# Changing a minibinder against a toxin co-regulated pilus biosynthesis protein Q domain protein

The target is the toxin co-regulated pilus biosynthesis protein Q C-terminal domain-containing protein from Janthinobacterium sp. PC23-8.

Target sequence: MPVSFNLEEDARFETSLESLHKSQAVKVINTLQQIQQAAFLWDDFARNFKWQALSITGSDTYPGANALYGFQIVIDDIGTQMEVIGYTYNEQVIVCSIARPA

Starting binder: MSRRLRRRYRRRVARRLERRAGRRYIRPNGTIAEENFDELARELRRIRREVAREYGLSLREAYRLILEAAKEKPKALQGVVLYFVRRKDNF

Predicted starting complex, target first:
């Protein structure tokens, strides 16, 4: 199956979006939608967006996840980058956090 | 509410969302123009109230049904997700 995102399962995504300016939050949502529409297979998604396991496990911060993963997106034409944190469940990426990269 | 009845309501809500929110405020590529967000939010609040009244649901129950319905039309209804993610205080 191609990569798809679930933006509703983990309530922490909502909290992350609220810390962003409205224009950036809209751009994050639009970017994730465009990636989903491109229908990347998982290997292609991982390569193009550097979908990588994080050093933090889901045991303390994100209970119920096997591992936390991150990838980066560029959300506008000036190159603003955001880090998307999530985990896989039911063949989707469950998005749980959006932040500026370290 | 029975599972069959809920499925029927969900389909009706999805068509309403597509007609009144998706086609008006969401571009064919699934993106949302920033200048339309406030108008989309007002329309979604109206739809939630209508759904609650029509089906005898609380506002919270209508919200959950709208979210379920949006999954049936996810590319056209990205604004529904943004509205509910950004507007947590509407309950």
């Amino acid at each position: 199956m191609p990569v798809s995102f679930n933006l509703e399962e983990d309530a922490r995504f909502e909290t992350s979006l609220e810390s962003l300016h409205k224009s950036q939050a809209v751009k994050v949502i639009n970017t994730l939608q465009q990636i989903q529409q491109a229908a990347f297979l998982w290997d292609d998604f991982a390569r193009n967006f550097k979908w990588q396991a994080l050093s933090i496990t889901g045991s303390d911060t994100y209970p119920g996840a096997n591992a936390l993963y991150g990838f980066q997106i560029v959300i506008d034409d000036i190159g603003t980058q955001m880090e998307v944190i999530g985990y896989t469940y039911n063949e989707q990426v469950i998005v749980c956090s959006i932040a500026r990269p370290a | 509410m029975s599972r069959r009845l809920r499925r029927r309501y969900r389909r009706r809500v999805a068509r309403r969302l597509e007609r009144r929110a998706g086609r008006r405020y969401i571009r064919p590529n699934g993106t949302i123009a920033e200048e339309n967000f406030d108008e989309l939010a007002r329309e979604l609040r109206r739809i939630r109230r209508e759904v609650a009244r029509e089906y005898g649901l609380s506002l919270r129950e209508a919200y959950r049904l709208i979210l379920e319905a949006a999954k049936e039309k996810p590319k056209a209804l990205q604004g529904v997700v943004l509205y509910f993610v950004r507007r947590k205080d509407n309950f």

All structures and binding effects described here are computed predictions, and none has been measured.

## Step 1: N29P and E34A

What happens with N29P in a binder loop and E34A in helix 2?

Result: Predicted affinity falls, so the starting binder remains the parent sequence. N29 makes a backbone hydrogen bond to target Q37, and E34 rests against target S23 and V26. The variant cannot be placed reliably. Proline may constrain the loop, while alanine offers less packing surface.

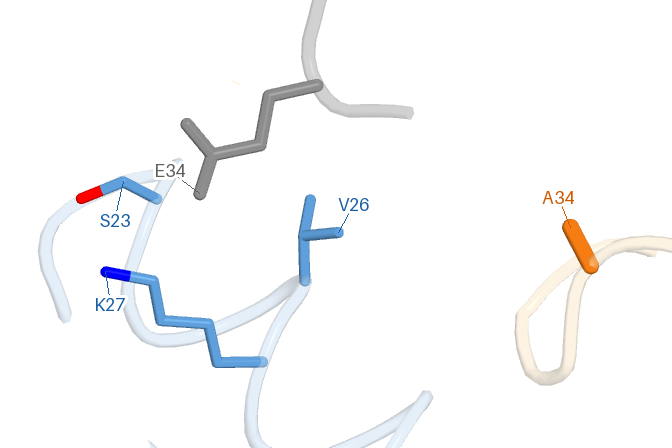
E34A overlaid on the parent's pose near target S23, V26 and K27, with the old side chain gray, the new one orange and target residues blue. Here and below, any dashes link polar atoms that lie close in one sampled model; some don't hold up in repeat predictions, and the text doesn't count them.

## Step 2: N29D and L82I

How does the binder fare with N29D in the loop and L82I in helix 4?

Result: It is predicted to bind far more tightly and becomes the parent sequence. The backbone hydrogen bond at position 29 moves from target Q37 to Q33. Whereas L82 has no consistent contact, I82 meets target L7, F13, E14 and L17, and binder L67 gains contact with target E8. Covering this largely hydrophobic patch plausibly helps, though neither change is tested alone.

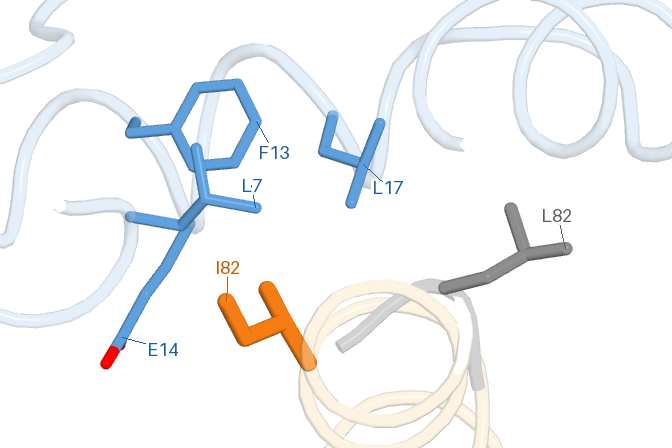
L82I near target L7, F13, E14 and L17, with the old binder overlaid on the new pose.

## Step 3: G79A and R86K

What do G79A and R86K do in helix 4?

Result: They are expected to hurt greatly and are dropped. In the parent, G79 grazes target L17 and I29, and R86 forms a salt bridge with target E18. No dependable binding pose emerges. Lysine keeps the charge but may not reproduce arginine's reach.

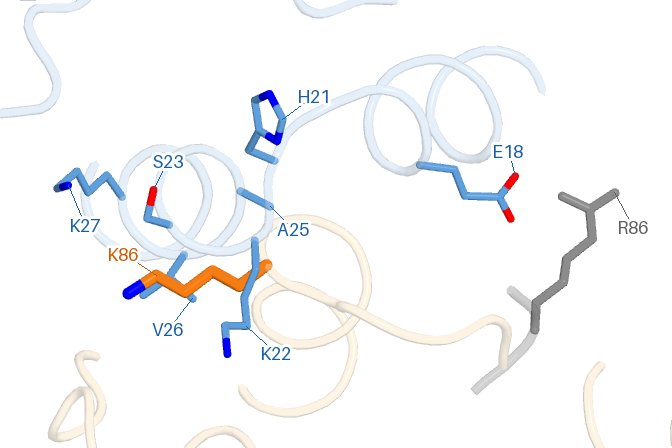
R86K overlaid on the parent's pose near target E18, H21 and K22.

## Step 4: D29Y and R87W

What follows from two aromatic changes, D29Y in the loop and R87W in helix 4?

Result: Predicted affinity falls sharply, and the parent stays. D29 has its backbone hydrogen bond to target Q33, and R87 hydrogen-bonds to the backbone of target E18. The variant's placement is uncertain, perhaps because bulky rings fit these polar sites poorly.

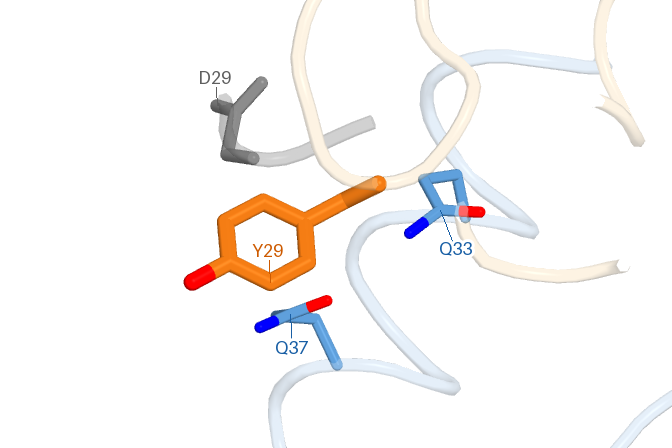
D29Y superimposed on the parent's pose beside target Q33 and Q37.

## Step 5: G30V and I32F

How does the loop respond to the larger residues of G30V and I32F?

Result: The variant underperforms badly in silico and is set aside. G30 lightly brushes target Q33, while I32 makes a backbone hydrogen bond to target N30. Extra bulk may distort the loop, but there is no trustworthy pose to confirm this.

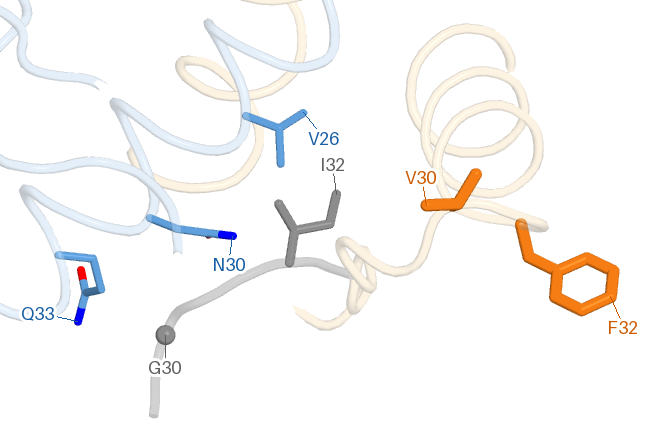
I32F and G30V overlaid on the parent's pose near target V26, N30 and Q33.

## Step 6: K71R and F84L

What about K71R, in the loop before helix 4, with F84L in that helix?

Result: The pair is predicted to weaken binding greatly and is not kept. K71 lies against target E8, and F84 against target K22. Although charge and hydrophobicity are preserved, the variant finds no convincing placement, suggesting that shape matters at one site or both.

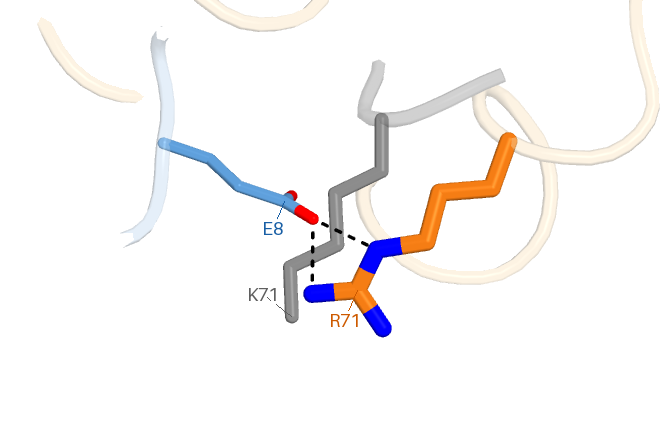
K71R beside target E8.

## Step 7: G30T and R64S

How do G30T in the loop and R64S in helix 3 affect the design?

Result: It is predicted to bind much more weakly, leaving the parent unchanged. G30 skims target Q33, and R64 forms a salt bridge with target E14. The new pose is unresolved. Serine cannot supply that charge, and threonine may restrict a turn that glycine allows.

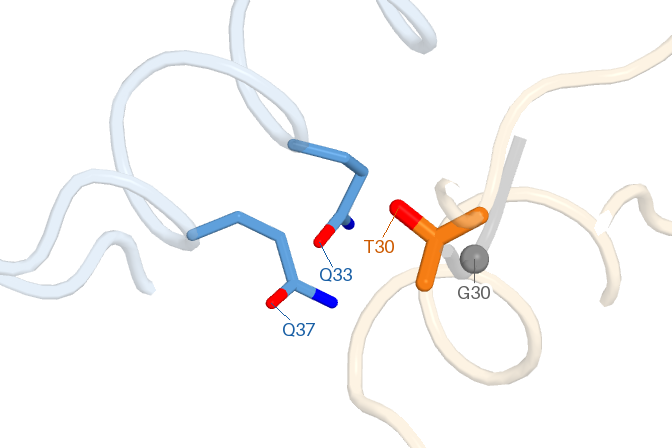
G30T near target Q33 and Q37.

## Step 8: K75L and G79V

What happens when K75L and G79V make helix 4 more hydrophobic?

Result: Predicted affinity rises, and both changes enter the parent sequence. L75 gives up lysine's hydrogen bond to the target F5 backbone, but keeps the packing against target L7, Q33 and Q36 and the backbone hydrogen bond to Q33. It also nestles against target F5 and L32. V79 sits on target I29, which glycine only grazes. This nonpolar packing appears to outweigh the loss of binder K71's contact with target E8 and binder I82's with target L7 and F13.

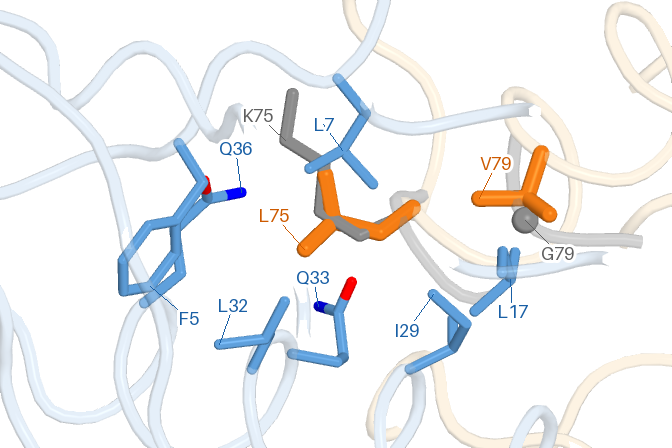
K75L and G79V among target F5, L7, I29, L32, Q33 and Q36.

## Step 9: I32Q and F37I

What is the effect of I32Q in the loop and F37I in helix 2?

Result: Predicted affinity falls steeply, so neither is retained. I32 has its backbone hydrogen bond to target N30, and F37 covers target K22 and V26. The variant lacks a reliable pose. Isoleucine may not replace the ring's broad surface, or glutamine may unsettle the loop.

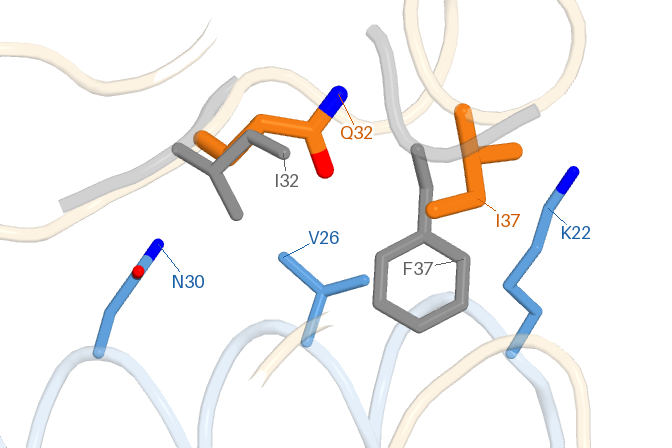
I32Q and F37I overlaid on the parent's pose near target K22, V26 and N30.

## Step 10: R27M and L75R

How does the loop change R27M fare alongside L75R in helix 4?

Result: The combination is expected to hurt severely and is discarded. R27 makes only glancing contact with target N30, whereas L75 occupies the patch around target F5, L7 and L32. No clear pose results, and placing a charge on that nonpolar patch seems the likelier cause.

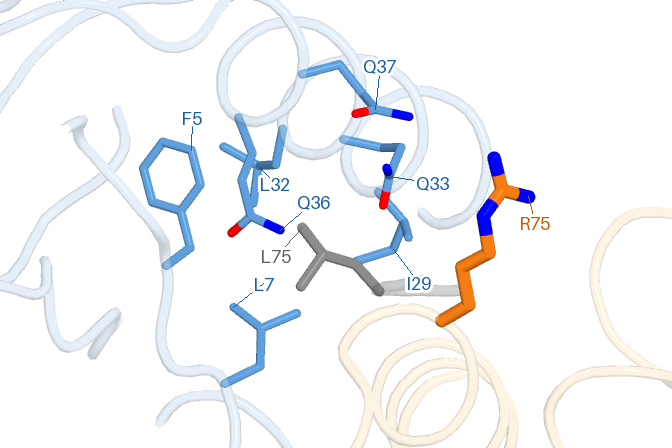
L75R superimposed on the parent's pose near target F5, L7, L32, Q33 and Q36.

## Step 11: A76I and I82R

What comes of A76I and I82R, both in helix 4?

Result: The variant outperforms the parent sequence in silico and replaces it. I76 presses against target I29, which alanine scarcely reaches. R82 keeps isoleucine's contact with target E8 but not E14, and binder L67 leaves target E8. Fuller hydrophobic packing and a positive charge near glutamate could each contribute.

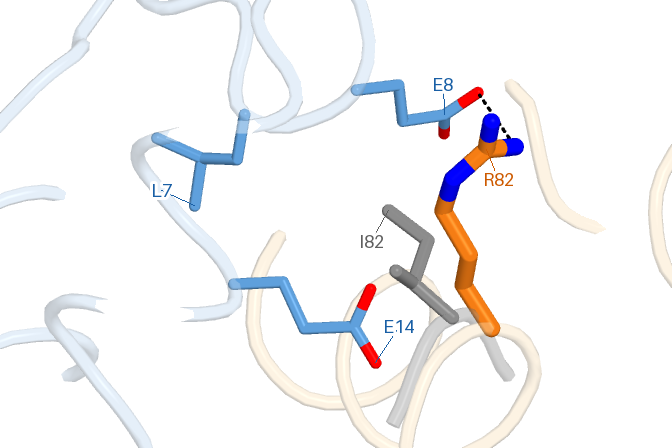
I82R near target L7, E8 and E14.

## Step 12: L75K and V80W

What if L75K restores lysine in helix 4 while V80W adds a large ring?

Result: The binder is predicted to bind far more weakly, and the parent stands. The pose shifts, with K75 leaving leucine's hydrophobic patch for a salt bridge with target E8. Position 80, previously without a stable contact, meets target V26, I29 and N30. Other contacts form too, but apparently cannot offset losses that include binder D38's salt bridge with target K22 and binder I76's packing against target I29.

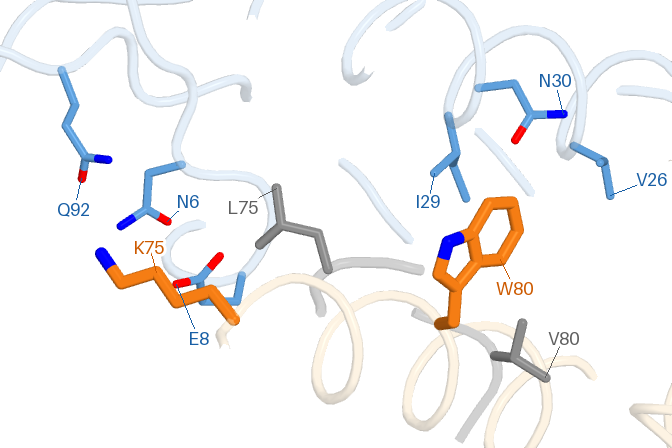
L75K and V80W near target E8, V26, I29 and N30, with the old binder overlaid on the new pose.

## Step 13: P74E and L75P

What do P74E and L75P do where the loop enters helix 4?

Result: They are predicted to weaken binding substantially and are left behind. P74 only brushes target Q33, but L75 both fills the hydrophobic patch and makes a backbone hydrogen bond to Q33. The variant cannot be positioned with confidence. Proline at 75 lacks leucine's reach and backbone NH, which may explain this.

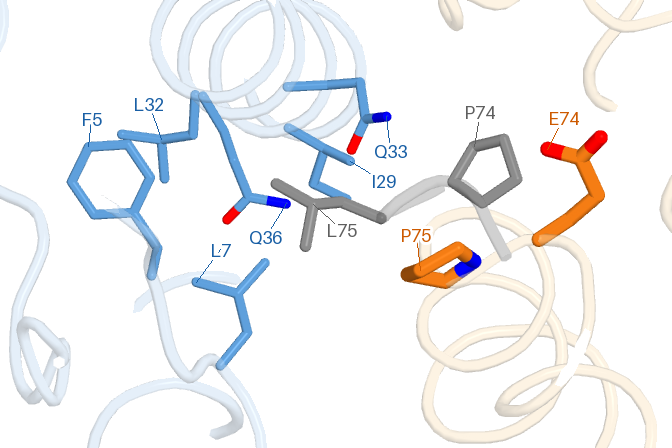
L75P and P74E near target F5, L7, L32 and Q33.

## Step 14: T31H and E34Q

How do T31H in the loop and E34Q in helix 2 compare with the parent?

Result: They underperform by a wide margin in silico and are dropped. H31 keeps threonine's contacts with target N30 and Q33 and adds a hydrogen bond to the N30 backbone, but loses target Q34. Binder Q34 still touches target S23. Elsewhere, binder K71 gains a salt bridge with target E8, and binder L75 loses target Q36. These modest exchanges do not explain so large a fall.

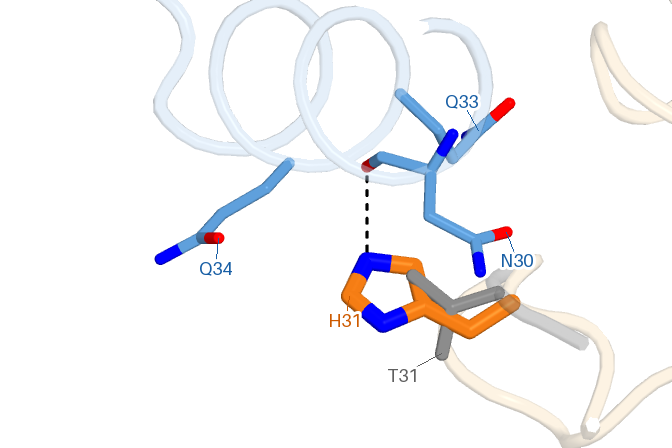
T31H beside target N30, Q33 and Q34.

## Step 15: P74T and V79L

What happens with P74T in the loop and V79L in helix 4?

Result: Predicted affinity falls markedly, so the parent is kept. T74, like proline, hardly reaches target Q33. L79 adds target L17 to valine's contact with I29. Binder K71 and Y83 gain contacts with target E8 and E18 respectively, while binder R87 loses its salt bridge with E18. That loss or a looser loop may matter, but the contacts leave the cause unclear.

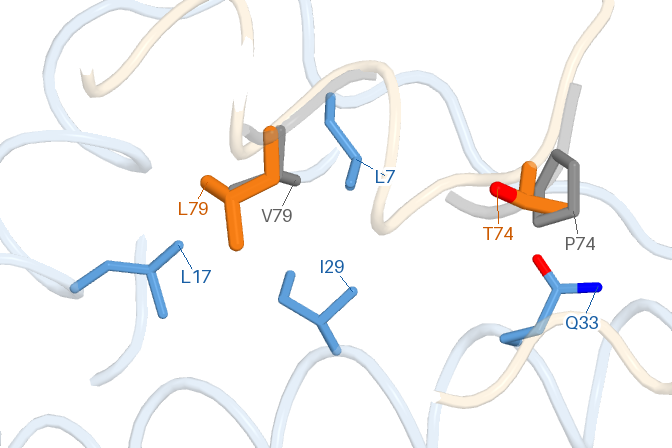
V79L and P74T near target L7, L17, I29 and Q33.

## Step 16: I66V and F84Y

What follows from I66V in helix 3 and F84Y in helix 4?

Result: The pair is expected to help and is carried forward. Position 66 has no persistent target contact before or after. Y84 just reaches target L17, whereas this parent's F84 has no regular partner. So faint a contact does not account for the gain.

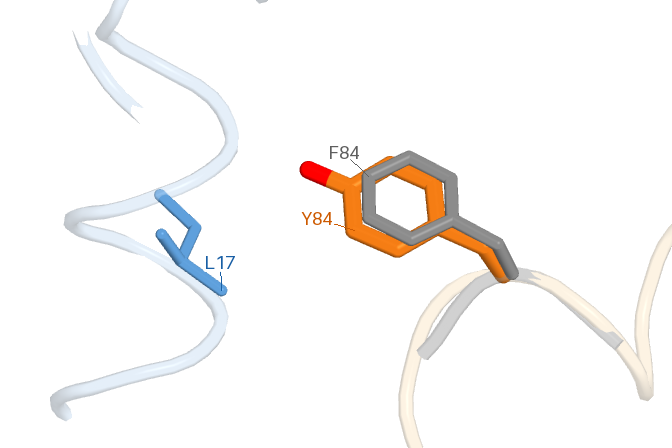
F84Y beside target L17.

## Step 17: T31V and I32R

How does the loop take T31V and I32R?

Result: The variant is predicted to bind much more weakly and is not adopted. T31 lies against target N30, Q33 and Q34, and I32 makes its backbone hydrogen bond to target N30. No credible pose remains. Removing the hydroxyl or adding a long charged side chain may disturb the loop.

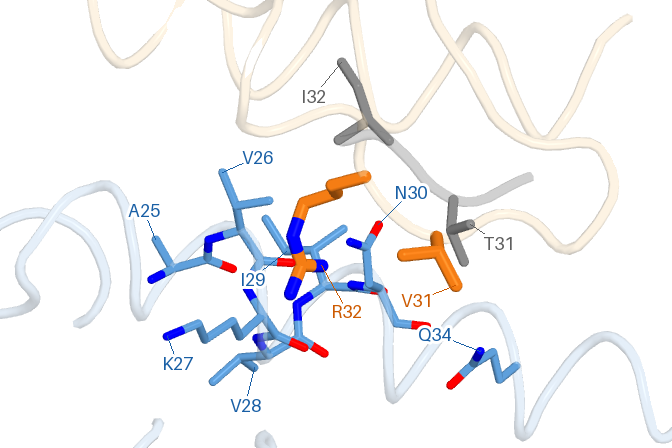
T31V and I32R overlaid on the parent's pose near target V26, K27, N30 and Q34.

## Which design comes out best?

The design from step 16 is best overall and is predicted to bind far more tightly than the start. It carries N29D, I66V, K75L, A76I, G79V, L82R and F84Y.

Final binder: MSRRLRRRYRRRVARRLERRAGRRYIRPDGTIAEENFDELARELRRIRREVAREYGLSLREAYRLVLEAAKEKPLILQVVVRYYVRRKDNF

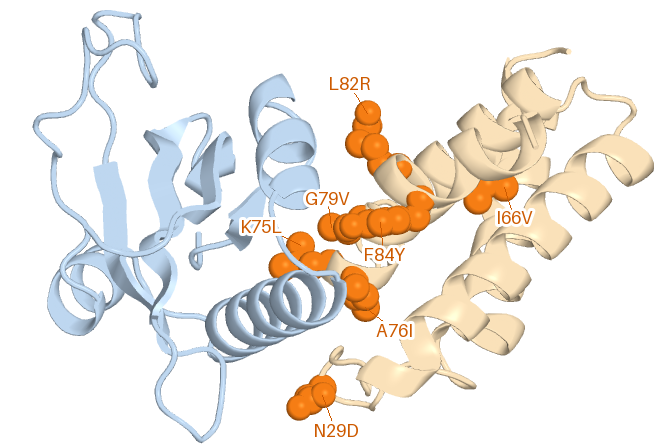
The whole final complex, with the target pale blue, the binder pale orange and side chains that differ from the start as orange spheres.

## What does this target want from a binder?

The predictions favor aliphatic side chains along binder helix 4: L75 against target F5, L7 and L32, with I76 and V79 against target I29. Further along, aromatic Y83 covers target F13, E14 and L17 and hydrogen-bonds to the target L7 backbone. Positive R82 and R87 pair with target E8 and E14, respectively.

On helix 2, the favored design pairs acidic E34 and D38 with target K27 and K22, and lays the F37 ring over target K22 and V26. In the loop, compact T31 and the backbone of I32 hold target N30.

The predictions disfavor variants that replace binder G30, T31 or I32, put a charge or proline at 75, or add large rings at 29, 80 or 87. Because changes come in pairs, these preferences for individual positions remain inferences.